Reading an antibody interface with Ribonuclease HI

The starting design is an antibody Fv, a pair of heavy and light variable domains, modelled against Ribonuclease HI, an enzyme that cuts the RNA strand of RNA–DNA hybrids.

Target: MTYLIANTDAACRGNPGESAIGILIRTSTGQVVKTVSRAIGRMTNNQAEYHAIISALEEASKLGAEELTLIADSELAVKQLTGRYRVKNPGLEPLYAKVKILESKFKKVTYRHVPRERNSDADGLANKAFKS

Starting design: VH: EVQLVESGGGLVQPGGSLRLSCAASGFTLSSYYMSWVRQAPGKGLEWVSLILLGGSTYYADSVKGRFIISRDNSKNTLYLQMNSLRAEDTAVYYCARNSVFDPLVVWGQGTTVTVSS VL: DIQLTQSPSFLSASVGDRVTITCRASQGDSFFAAWYQQKPGKAPKLLIYGADRLHSGVPSRFSGSGSGTEFKLTISSLQPEDFATYYCQQLYSYPSMTFGQGTRLEIK

In silico complex, binder last:
């Protein structure tokens, strides 16, 4: 797959709390090629959002994507990853660094923020992991 | 070959109901976001409704509470239930398959709904 | 609610001309913009998505651009088959997936 699009979200039961991630990956024609619904243990909301992004990058790389557009409803993560905000939090710095290493597997990675309602399927996938 | 075929349009009195169908072929309907769009005679395009993969639904304010989008995956068919119809609902109704970032890439030919006494 | 203003409403131009149609949204991200062409009696056809990505099969004379909440469709050298009505759409948020009012492009 040359160009893929990932929607990512995280769900947390408290901050910090038990957390899960949801990932939806589609082709440019809108066809679903991968979903992920996975519990990831106890962490903060922002850490969980970064884990969703990391997992999306890993899955897109396994699918052979050369370009990825990653869509998230975490304004903080998108602004940090696009260079608009600095990452100073010690709990986030290693996750940010891992995202930047994973980006090197692609010719291009783009991050876009959307309102929560536009990310409902990823949210549903994250919450589904709590019900297993 | 990917196709969408709308049916169920017709003449209906104000306050009436009508159910539109959209038969999909050449793809699995439940693998895509799907929309209804309408166009009144001589007017522009108006988005009407959207259904997501997980079943979440969204509506334009002009139809919210009166129209219901749904799908039957076993029949590979999208529906629009239209209740409490008004003269301003008169239009050609298109079903469409959304692409990524949700633009409408596959369109049916439309079915005409006329609401008139 | 996201307001979407498309201009001009009507454009008369000659074959070979460069034409530009503009949409401005009251809020959102022009990355989630699309452009459609519609001929009389036909369903619309997607031209541009993601602000600047050309849909498969669309001639390269069509291009899109966007910045902030403003996005544009450009036809670099107008052809006879390009006379149609053009619509923009913003797709940033639900339920505000609104279309512009349309631009009717006619031959001069």
């Amino acid at each position: 797959m040359t160009y893929l699009i990932a929607n990512t979200d995280a769900a947390c039961r408290g901050n910090p709390g038990e957390s899960a991630i949801g990932i939806l990956i589609r082709t440019s024609t809108g066809q679903v090629v991968k979903t992920v619904s996975r519990a990831i243990g106890r962490m903060t909301n922002n850490q969980a959002e970064y884990h969703a992004i990391i997992s999306a990058l890993e899955e897109a790389s396994k699918l052979g994507a050369e370009e990825l557009t990653l869509i998230a409803d975490s304004e903080l993560a998108v602004k940090q990853l696009t260079g608009r905000y600095r990452v100073k939090n010690p709990g986030l710095e290693p996750l940010y660094a891992k995202v930047k290493i994973l980006e090197s597997k692609f010719k291009k990675v783009t991050y876009r923020h959307v309102p929560r309602e536009r990310n409902s399927d990823a949210d549903g996938l994250a919450n589904k992991a709590f019900k297993s | 070959e990917v196709q969408l075929v709308e049916s169920g349009g017709g003449l209906v009195q104000p306050g009436g109901s009508l159910r539109l169908s959209c038969a999909a072929s050449g793809f699995t309907l439940s693998s895509y976001y799907m929309s209804w769009v309408r166009q009144a005679p001589g007017k522009g395009l108006e988005w009407v409704s959207l259904i997501l993969l997980g079943g979440s639904t969204y509506y334009a304010d002009s139809v919210k509470g009166r129209f219901i989008i749904s799908r039957d995956n076993s029949k590979n068919t999208l529906y629009l239930q239209m209740n409490s119809l008004r003269a301003e609902d008169t239009a050609v109704y298109y079903c469409a398959r959304n692409s990524v970032f949700d633009p409408l890439v596959v369109w049916g030919q439309g079915t005409t709904v006329t609401v008139s006494s | 609610d996201i307001q979407l203003t498309q201009s001009p409403s009507f454009l008369s131009a000659s074959v070979g001309d460069r034409v530009t149609i503009t949409c401005r949204a009251s809020q959102g991200d022009s990355f989630f913009a699309a452009w459609y062409q519609q001929k009389p009696g036909k369903a619309p056809k997607l031209l541009i998505y993601g602000a600047d990505r050309l849909h498969s099969g669309v001639p390269s004379r069509f291009s899109g651009s966007g910045s902030g909440t403003e996005f544009k469709l450009t036809i670099s050298s107008l052809q006879p088959e390009d006379f149609a009505t053009y619509y923009c759409q913003q797709l940033y948020s639900y339920p505000s997936m609104t279309f512009g009012q349309g631009t009717r492009l006619e031959i001069k």

Heavy-chain residues carry the prefix H:, light-chain residues carry L:, and target residues have no prefix. Numbering runs sequentially along each chain instead of following an antibody scheme. All structures and binding effects here are computed, and none is measured in a laboratory.

The antibody covers a face of the target made of several strands, the loop from Thr27 to Val32, and a helical stretch containing Glu117, Arg118, Ser120 and Asp121. Of its binding loops, or CDRs, H1 and H2 gather around Asp121, while H3 reaches Ile5, Ser28, Arg26 and Arg118. CDR-L1 meets Arg112 and Val114, L2 meets Tyr3 and Glu67, and L3 lies along Pro115, Glu117 and Arg118.

Each candidate makes one change to the working design and is compared with it. A change is carried forward only if it improves the prediction.

1. Should I expect L:leucine 91 to serine, in CDR-L3, to boost binding? Result: Yes, a boost is predicted. Leucine hydrogen-bonds to Arg118 only through its backbone. Serine keeps that bond and adds another through its hydroxyl, which probably makes it a better neighbour for the charged arginine. Elsewhere, H:Val100 gains a backbone bond with Ser28, while H:Asp102 loses its salt bridge to Arg26. L:Ser91 joins the working design.

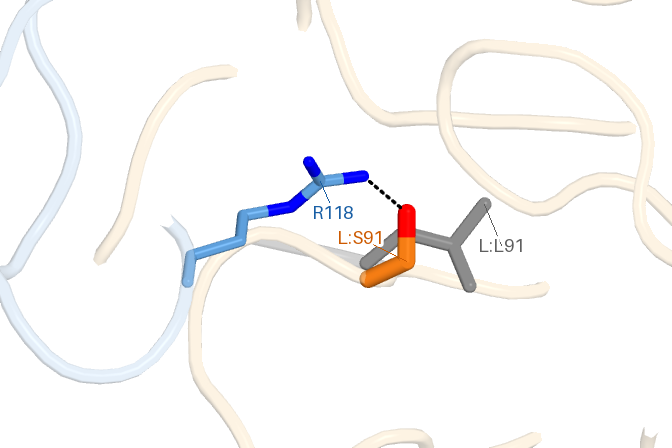
L:leucine 91 to serine beside Arg118, with the old side chain in gray, the new one in orange and the target's residues in blue. Only one of the repeated predictions is pictured each time, with dashes for its possible hydrogen bonds; only those that persist from model to model count as bonds in the text.

2. Is H:serine 99 to glycine, in CDR-H3, tolerated without loss of affinity? Result: Yes, and predicted affinity even improves. Serine rests against Thr29, whereas glycine only grazes Ser28, Thr29 and Gly30. Meanwhile H:Leu53 gains contact with Asp121, and L:Phe32 with Arg112. Glycine's small size and flexible backbone may let the antibody settle more comfortably. H:Gly99 is carried forward.

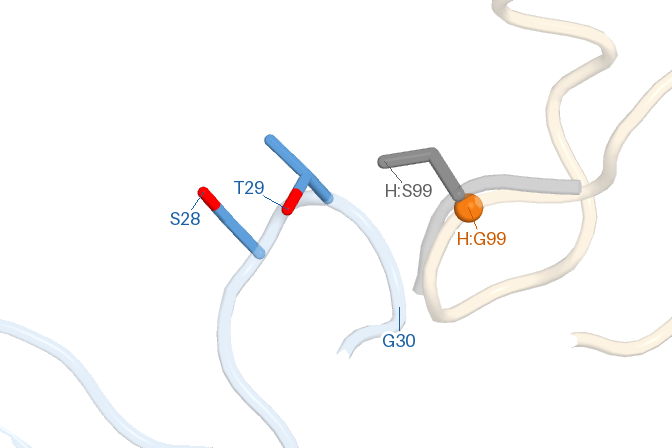
H:serine 99 to glycine near Ser28, Thr29 and Gly30.

3. Does the antibody bind the target better with L:tyrosine 94 to aspartate, in CDR-L3? Result: No, it is predicted to bind far worse. The tyrosine ring lies against Glu117 and Arg118, but the short aspartate hardly reaches Arg118 and forms no salt bridge. L:Phe32 also loses contact with Arg112 and Arg118. Losing the ring's broad surface probably does the damage, and a negative charge near Glu117 may add to it.

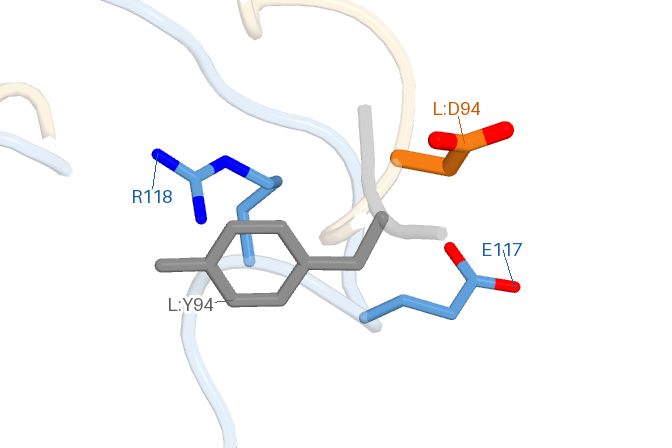
L:tyrosine 94 to aspartate near Glu117 and Arg118.

4. Should I expect H:valine 100 to glutamine, in CDR-H3, to boost binding? Result: No, expect a large decline. Both residues touch Ile5, Arg26 and Ser28 and share a backbone hydrogen bond with Ser28, so the contacts do not explain the drop. One possibility is that the longer, polar glutamine fits poorly in a confined space beside the nonpolar Ile5.

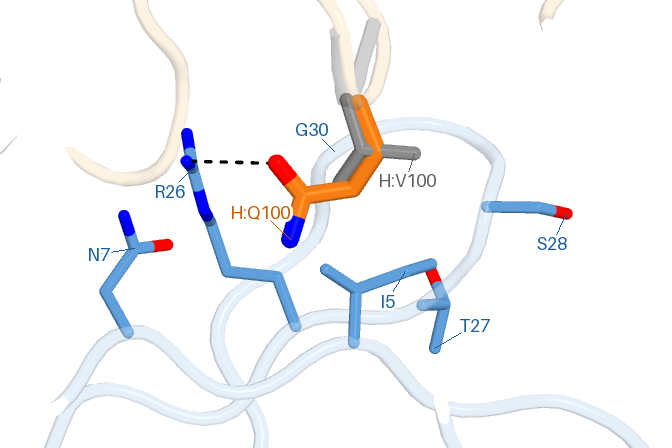
H:valine 100 to glutamine among Ile5, Asn7, Arg26, Thr27, Ser28 and Gly30.

5. Is L:arginine 53 to leucine, in CDR-L2, tolerated without loss of affinity? Result: No, predicted affinity falls. Arginine forms a salt bridge with Glu67 and both leans on and hydrogen-bonds to Tyr3. Leucine, shorter and uncharged, makes no lasting contact with the target. This spot seems to need arginine's reach and positive charge.

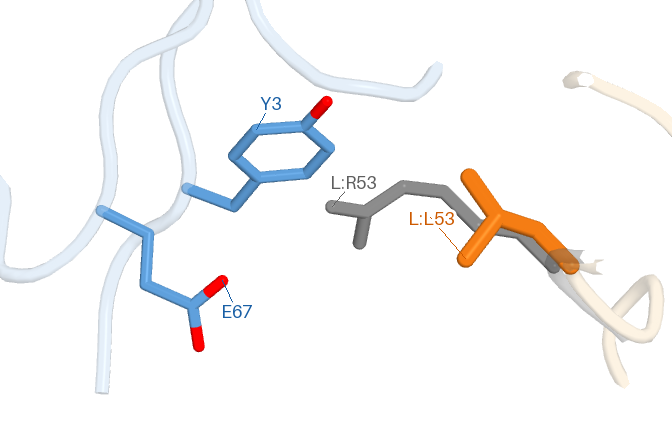
L:arginine 53 to leucine near Tyr3 and Glu67.

6. Does the antibody bind the target better with H:valine 100 to alanine, in CDR-H3? Result: Yes, the model has it binding better. Alanine keeps valine's contacts with Ile5, Arg26 and Ser28 and adds a backbone hydrogen bond to Arg26. L:Tyr92 gains a backbone bond to Arg118 and L:Ser93 meets Pro115, although H:Phe101 lets go of Thr69 and Ile71. A smaller side chain plausibly lets the backbone fit more closely. H:Ala100 enters the working design.

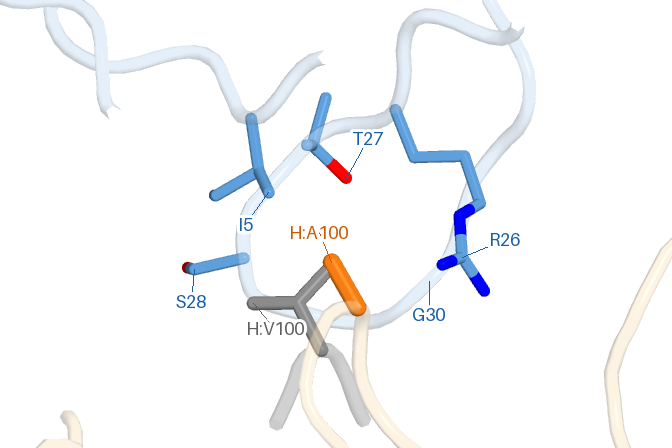
H:valine 100 to alanine among Ile5, Arg26, Thr27, Ser28 and Gly30.

7. Should I expect L:tyrosine 92 to tryptophan, in CDR-L3, to boost binding? Result: No, expect essentially no change. Either ring covers Val114 and Pro115, and the backbone bond to Arg118 remains. Tryptophan adds a hydrogen bond to the His113 backbone, but L:Ser93 loses contact with Pro115, and the two effects may cancel. Tyrosine stays.

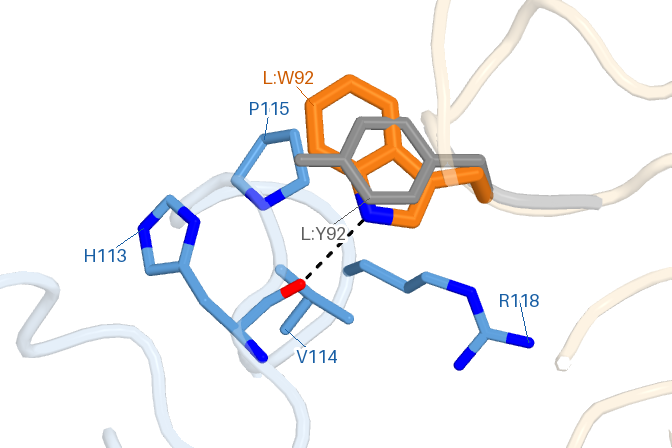
L:tyrosine 92 to tryptophan beside His113, Val114, Pro115 and Arg118.

8. Is H:tyrosine 33 to arginine, in CDR-H1, tolerated without loss of affinity? Result: No, predicted affinity drops sharply. Tyrosine lies against Arg26 and Asp121 and hydrogen-bonds to the aspartate. Arginine makes a salt bridge with Asp121, but brings its positive charge close to Arg26 and Arg118. That repulsion, together with the missing ring, likely outweighs the new pairing.

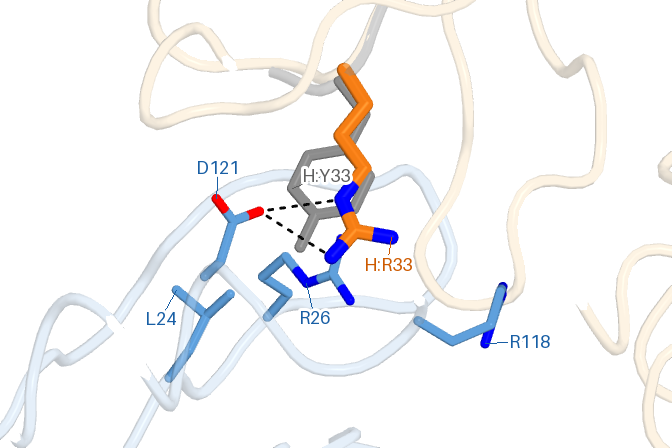
H:tyrosine 33 to arginine among Leu24, Arg26, Arg118 and Asp121.

9. Does the antibody bind the target better with H:leucine 53 to valine, in CDR-H2? Result: No, predicted binding is about the same. Leucine touches Leu24 and Asp121, while valine touches Val32 instead and H:Tyr33 takes up contact with Leu24. The backbone bond to Asp121 survives, and either nonpolar side chain seems to suit this patch. Leucine is retained.

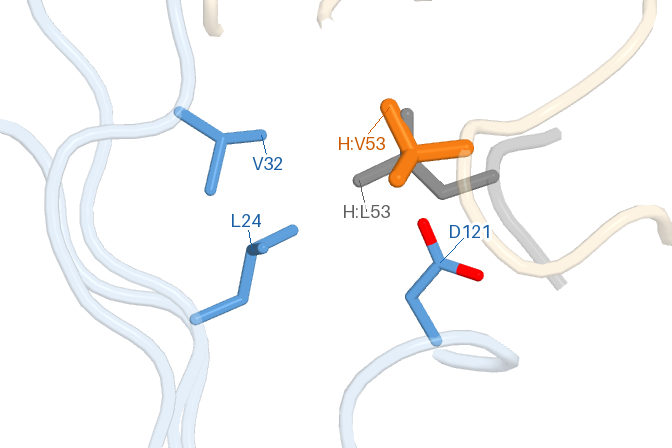
H:leucine 53 to valine near Leu24, Val32 and Asp121.

10. Should I expect H:serine 31 to glycine, in CDR-H1, to boost binding? Result: No, expect much the same binding. Both residues only skim Gly30 and Val32, so removing the side chain probably has little to disturb. The working design keeps serine.

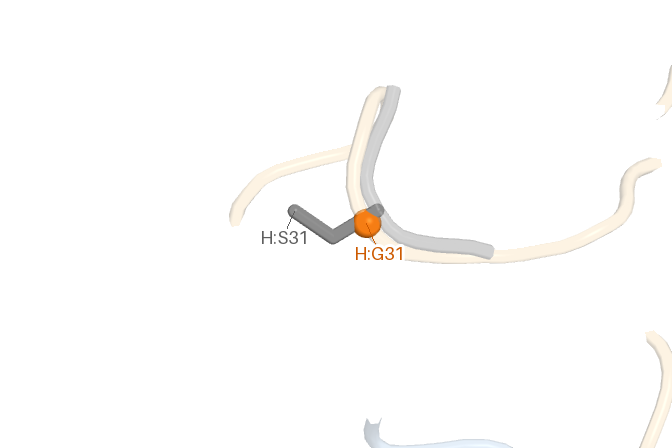
H:serine 31 to glycine, with no target residue close enough to be drawn.

11. Is H:alanine 100 to glutamate, in CDR-H3, tolerated without loss of affinity? Result: No, a large loss is predicted. Glutamate still touches Ile5 and Ser28, but gives up alanine's contact and backbone bond with Arg26 and forms no salt bridge in return. The contacts that L:Tyr92 and L:Ser93 gain with alanine also disappear. Taken with the glutamine result, this suggests a site ill suited to long, polar side chains.

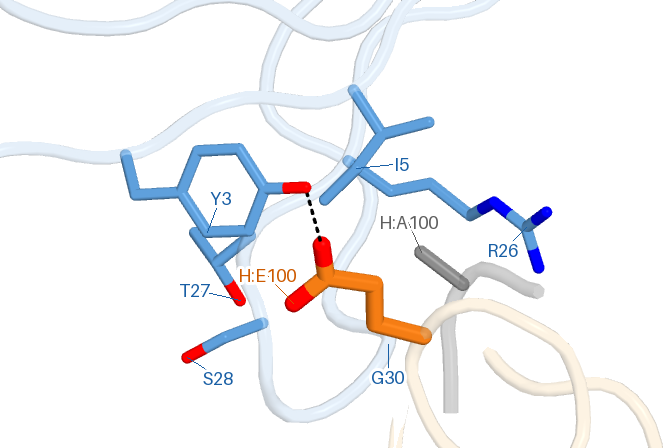
H:alanine 100 to glutamate among Tyr3, Ile5, Arg26, Thr27, Ser28 and Gly30.

12. Does the antibody bind the target better with L:tyrosine 94 to lysine, in CDR-L3? Result: No, it is predicted to bind worse. Lysine might in principle pair with Glu117, but it only brushes Arg118, and tyrosine's contact with both residues is gone. Since either charge does worse here, the common cause is probably the loss of the aromatic ring.

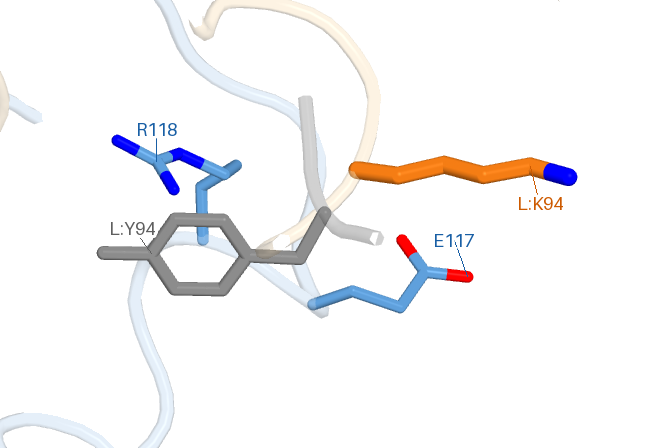
L:tyrosine 94 to lysine near Glu117 and Arg118.

13. Should I expect L:aspartate 29 to arginine, in CDR-L1, to boost binding? Result: No, expect a decline. Aspartate forms a salt bridge with Arg112, whereas arginine finds no stable partner. Farther away, H:Ala100 loses its backbone bond to Arg26. Reversing the charge opposite a target arginine is the likely cause of the decline.

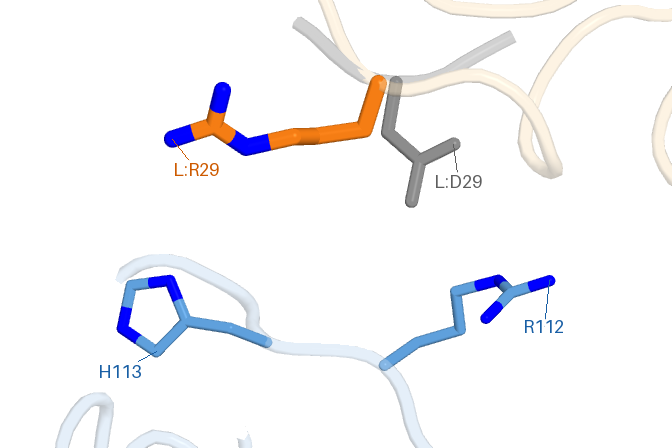
L:aspartate 29 to arginine near Arg112 and His113.

14. Is H:leucine 52 to proline, in CDR-H2, tolerated without loss of affinity? Result: Yes, it is tolerated, with predicted affinity roughly unchanged. Leucine sits against Asp121 and proline scarcely reaches it, but the rest of the interface holds. This side-chain contact appears to contribute little. With nothing gained, leucine stays.

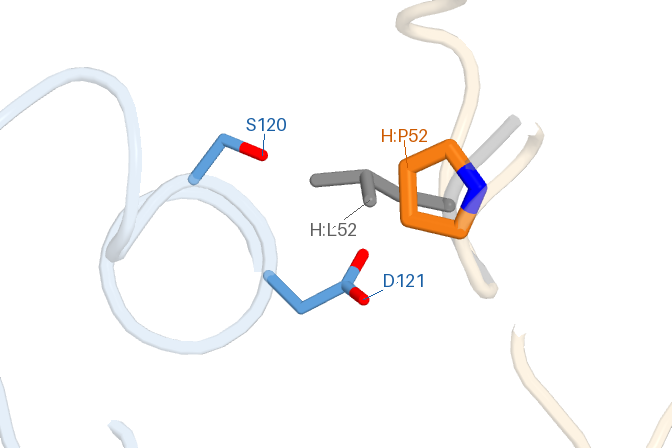
H:leucine 52 to proline near Ser120 and Asp121.

15. Does the antibody bind the target better with L:phenylalanine 32 to tyrosine, in CDR-L1? Result: No, modelled binding is worse. Phenylalanine nestles among Ile71, Arg112, Val114 and Arg118, and tyrosine keeps only Val114 and Arg118. The side-chain bond from L:Ser91 and the backbone bond from L:Tyr92 to Arg118 are lost too. The added hydroxyl may shift the ring within a snug, partly nonpolar site.

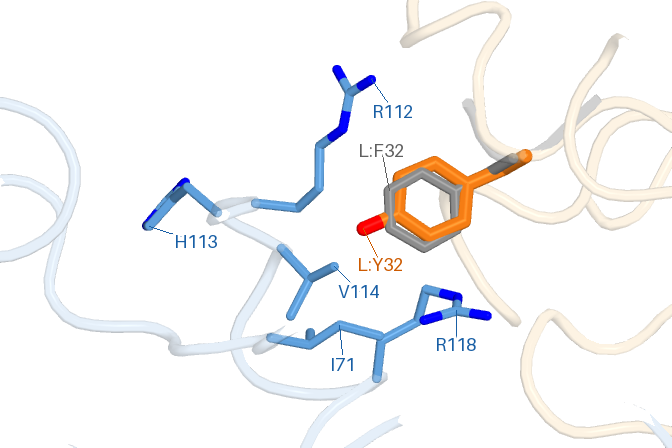
L:phenylalanine 32 to tyrosine among Ile71, Arg112, His113, Val114 and Arg118.

16. Should I expect H:aspartate 102 to glutamate, in CDR-H3, to boost binding? Result: No, a decline is expected. Aspartate pairs with Arg118, and the longer glutamate pairs with both Arg118 and Arg26. H:Phe101 also gains contact with Tyr3, Thr69 and Ile71, while L:Ser93 loses Pro115. These mostly added contacts do not explain the decline, a reminder that an extra salt bridge need not help.

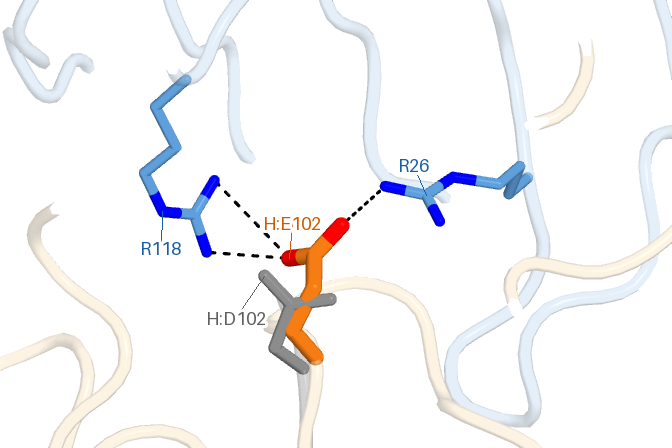
H:aspartate 102 to glutamate near Arg26 and Arg118.

17. Is L:phenylalanine 32 to valine, in CDR-L1, tolerated without loss of affinity? Result: No, predicted affinity falls a long way. Valine keeps only Arg112, losing Ile71, Val114 and Arg118. The salt bridge from L:Asp29 to Arg112 and the backbone bond from H:Phe101 to Arg118 also break. Valine is nonpolar but probably too small to fill the space, so the site appears sensitive to both size and shape.

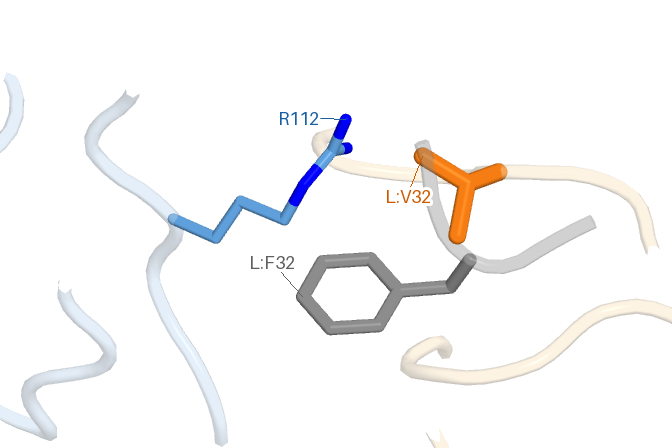
L:phenylalanine 32 to valine near Arg112, with the old binder superimposed on the new pose.

The best design overall is candidate 6, which combines L:leucine 91 to serine, H:serine 99 to glycine and H:valine 100 to alanine. It is predicted to bind far better than the starting design, and its interface is modelled with confidence.

Final design: VH: EVQLVESGGGLVQPGGSLRLSCAASGFTLSSYYMSWVRQAPGKGLEWVSLILLGGSTYYADSVKGRFIISRDNSKNTLYLQMNSLRAEDTAVYYCARNGAFDPLVVWGQGTTVTVSS VL: DIQLTQSPSFLSASVGDRVTITCRASQGDSFFAAWYQQKPGKAPKLLIYGADRLHSGVPSRFSGSGSGTEFKLTISSLQPEDFATYYCQQSYSYPSMTFGQGTRLEIK

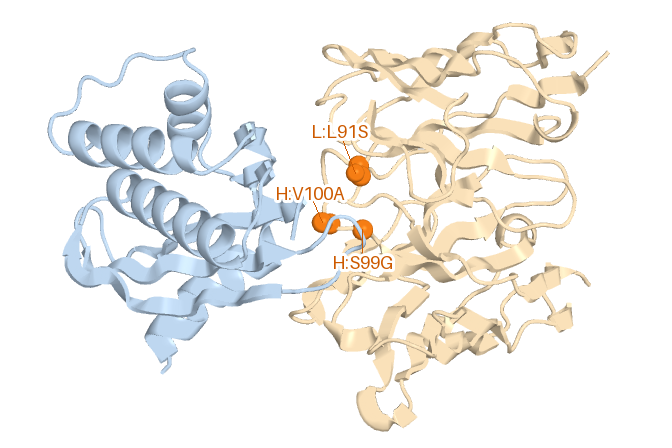
The whole final complex, with the target in pale blue, the binder in pale orange and the side chains that differ from the start as orange spheres.

The predictions favor an interface carried by aromatic rings around the target's arginines: L:Phe32 among Ile71, Arg112, Val114 and Arg118, L:Tyr94 against Glu117 and Arg118, and H:Tyr33 against Arg26 and Asp121. They also favor well-matched charges, with L:Asp29 facing Arg112, L:Arg53 facing Glu67 and the short H:Asp102 facing Arg118. Small residues do best elsewhere, namely serine at L:91 to hydrogen-bond to Arg118, and glycine and alanine at H:99 and H:100 beside the Ser28 loop. There is some latitude at H:31, H:52, H:53 and L:92, where the changes tried make little predicted difference.

The predictions argue against long, polar side chains at H:100, positive charge at H:33 or L:29, and either charge in place of the ring at L:94. They likewise discourage removing the arginine at L:53, lengthening the acid at H:102, and shrinking or adding a hydroxyl to the phenylalanine at L:32.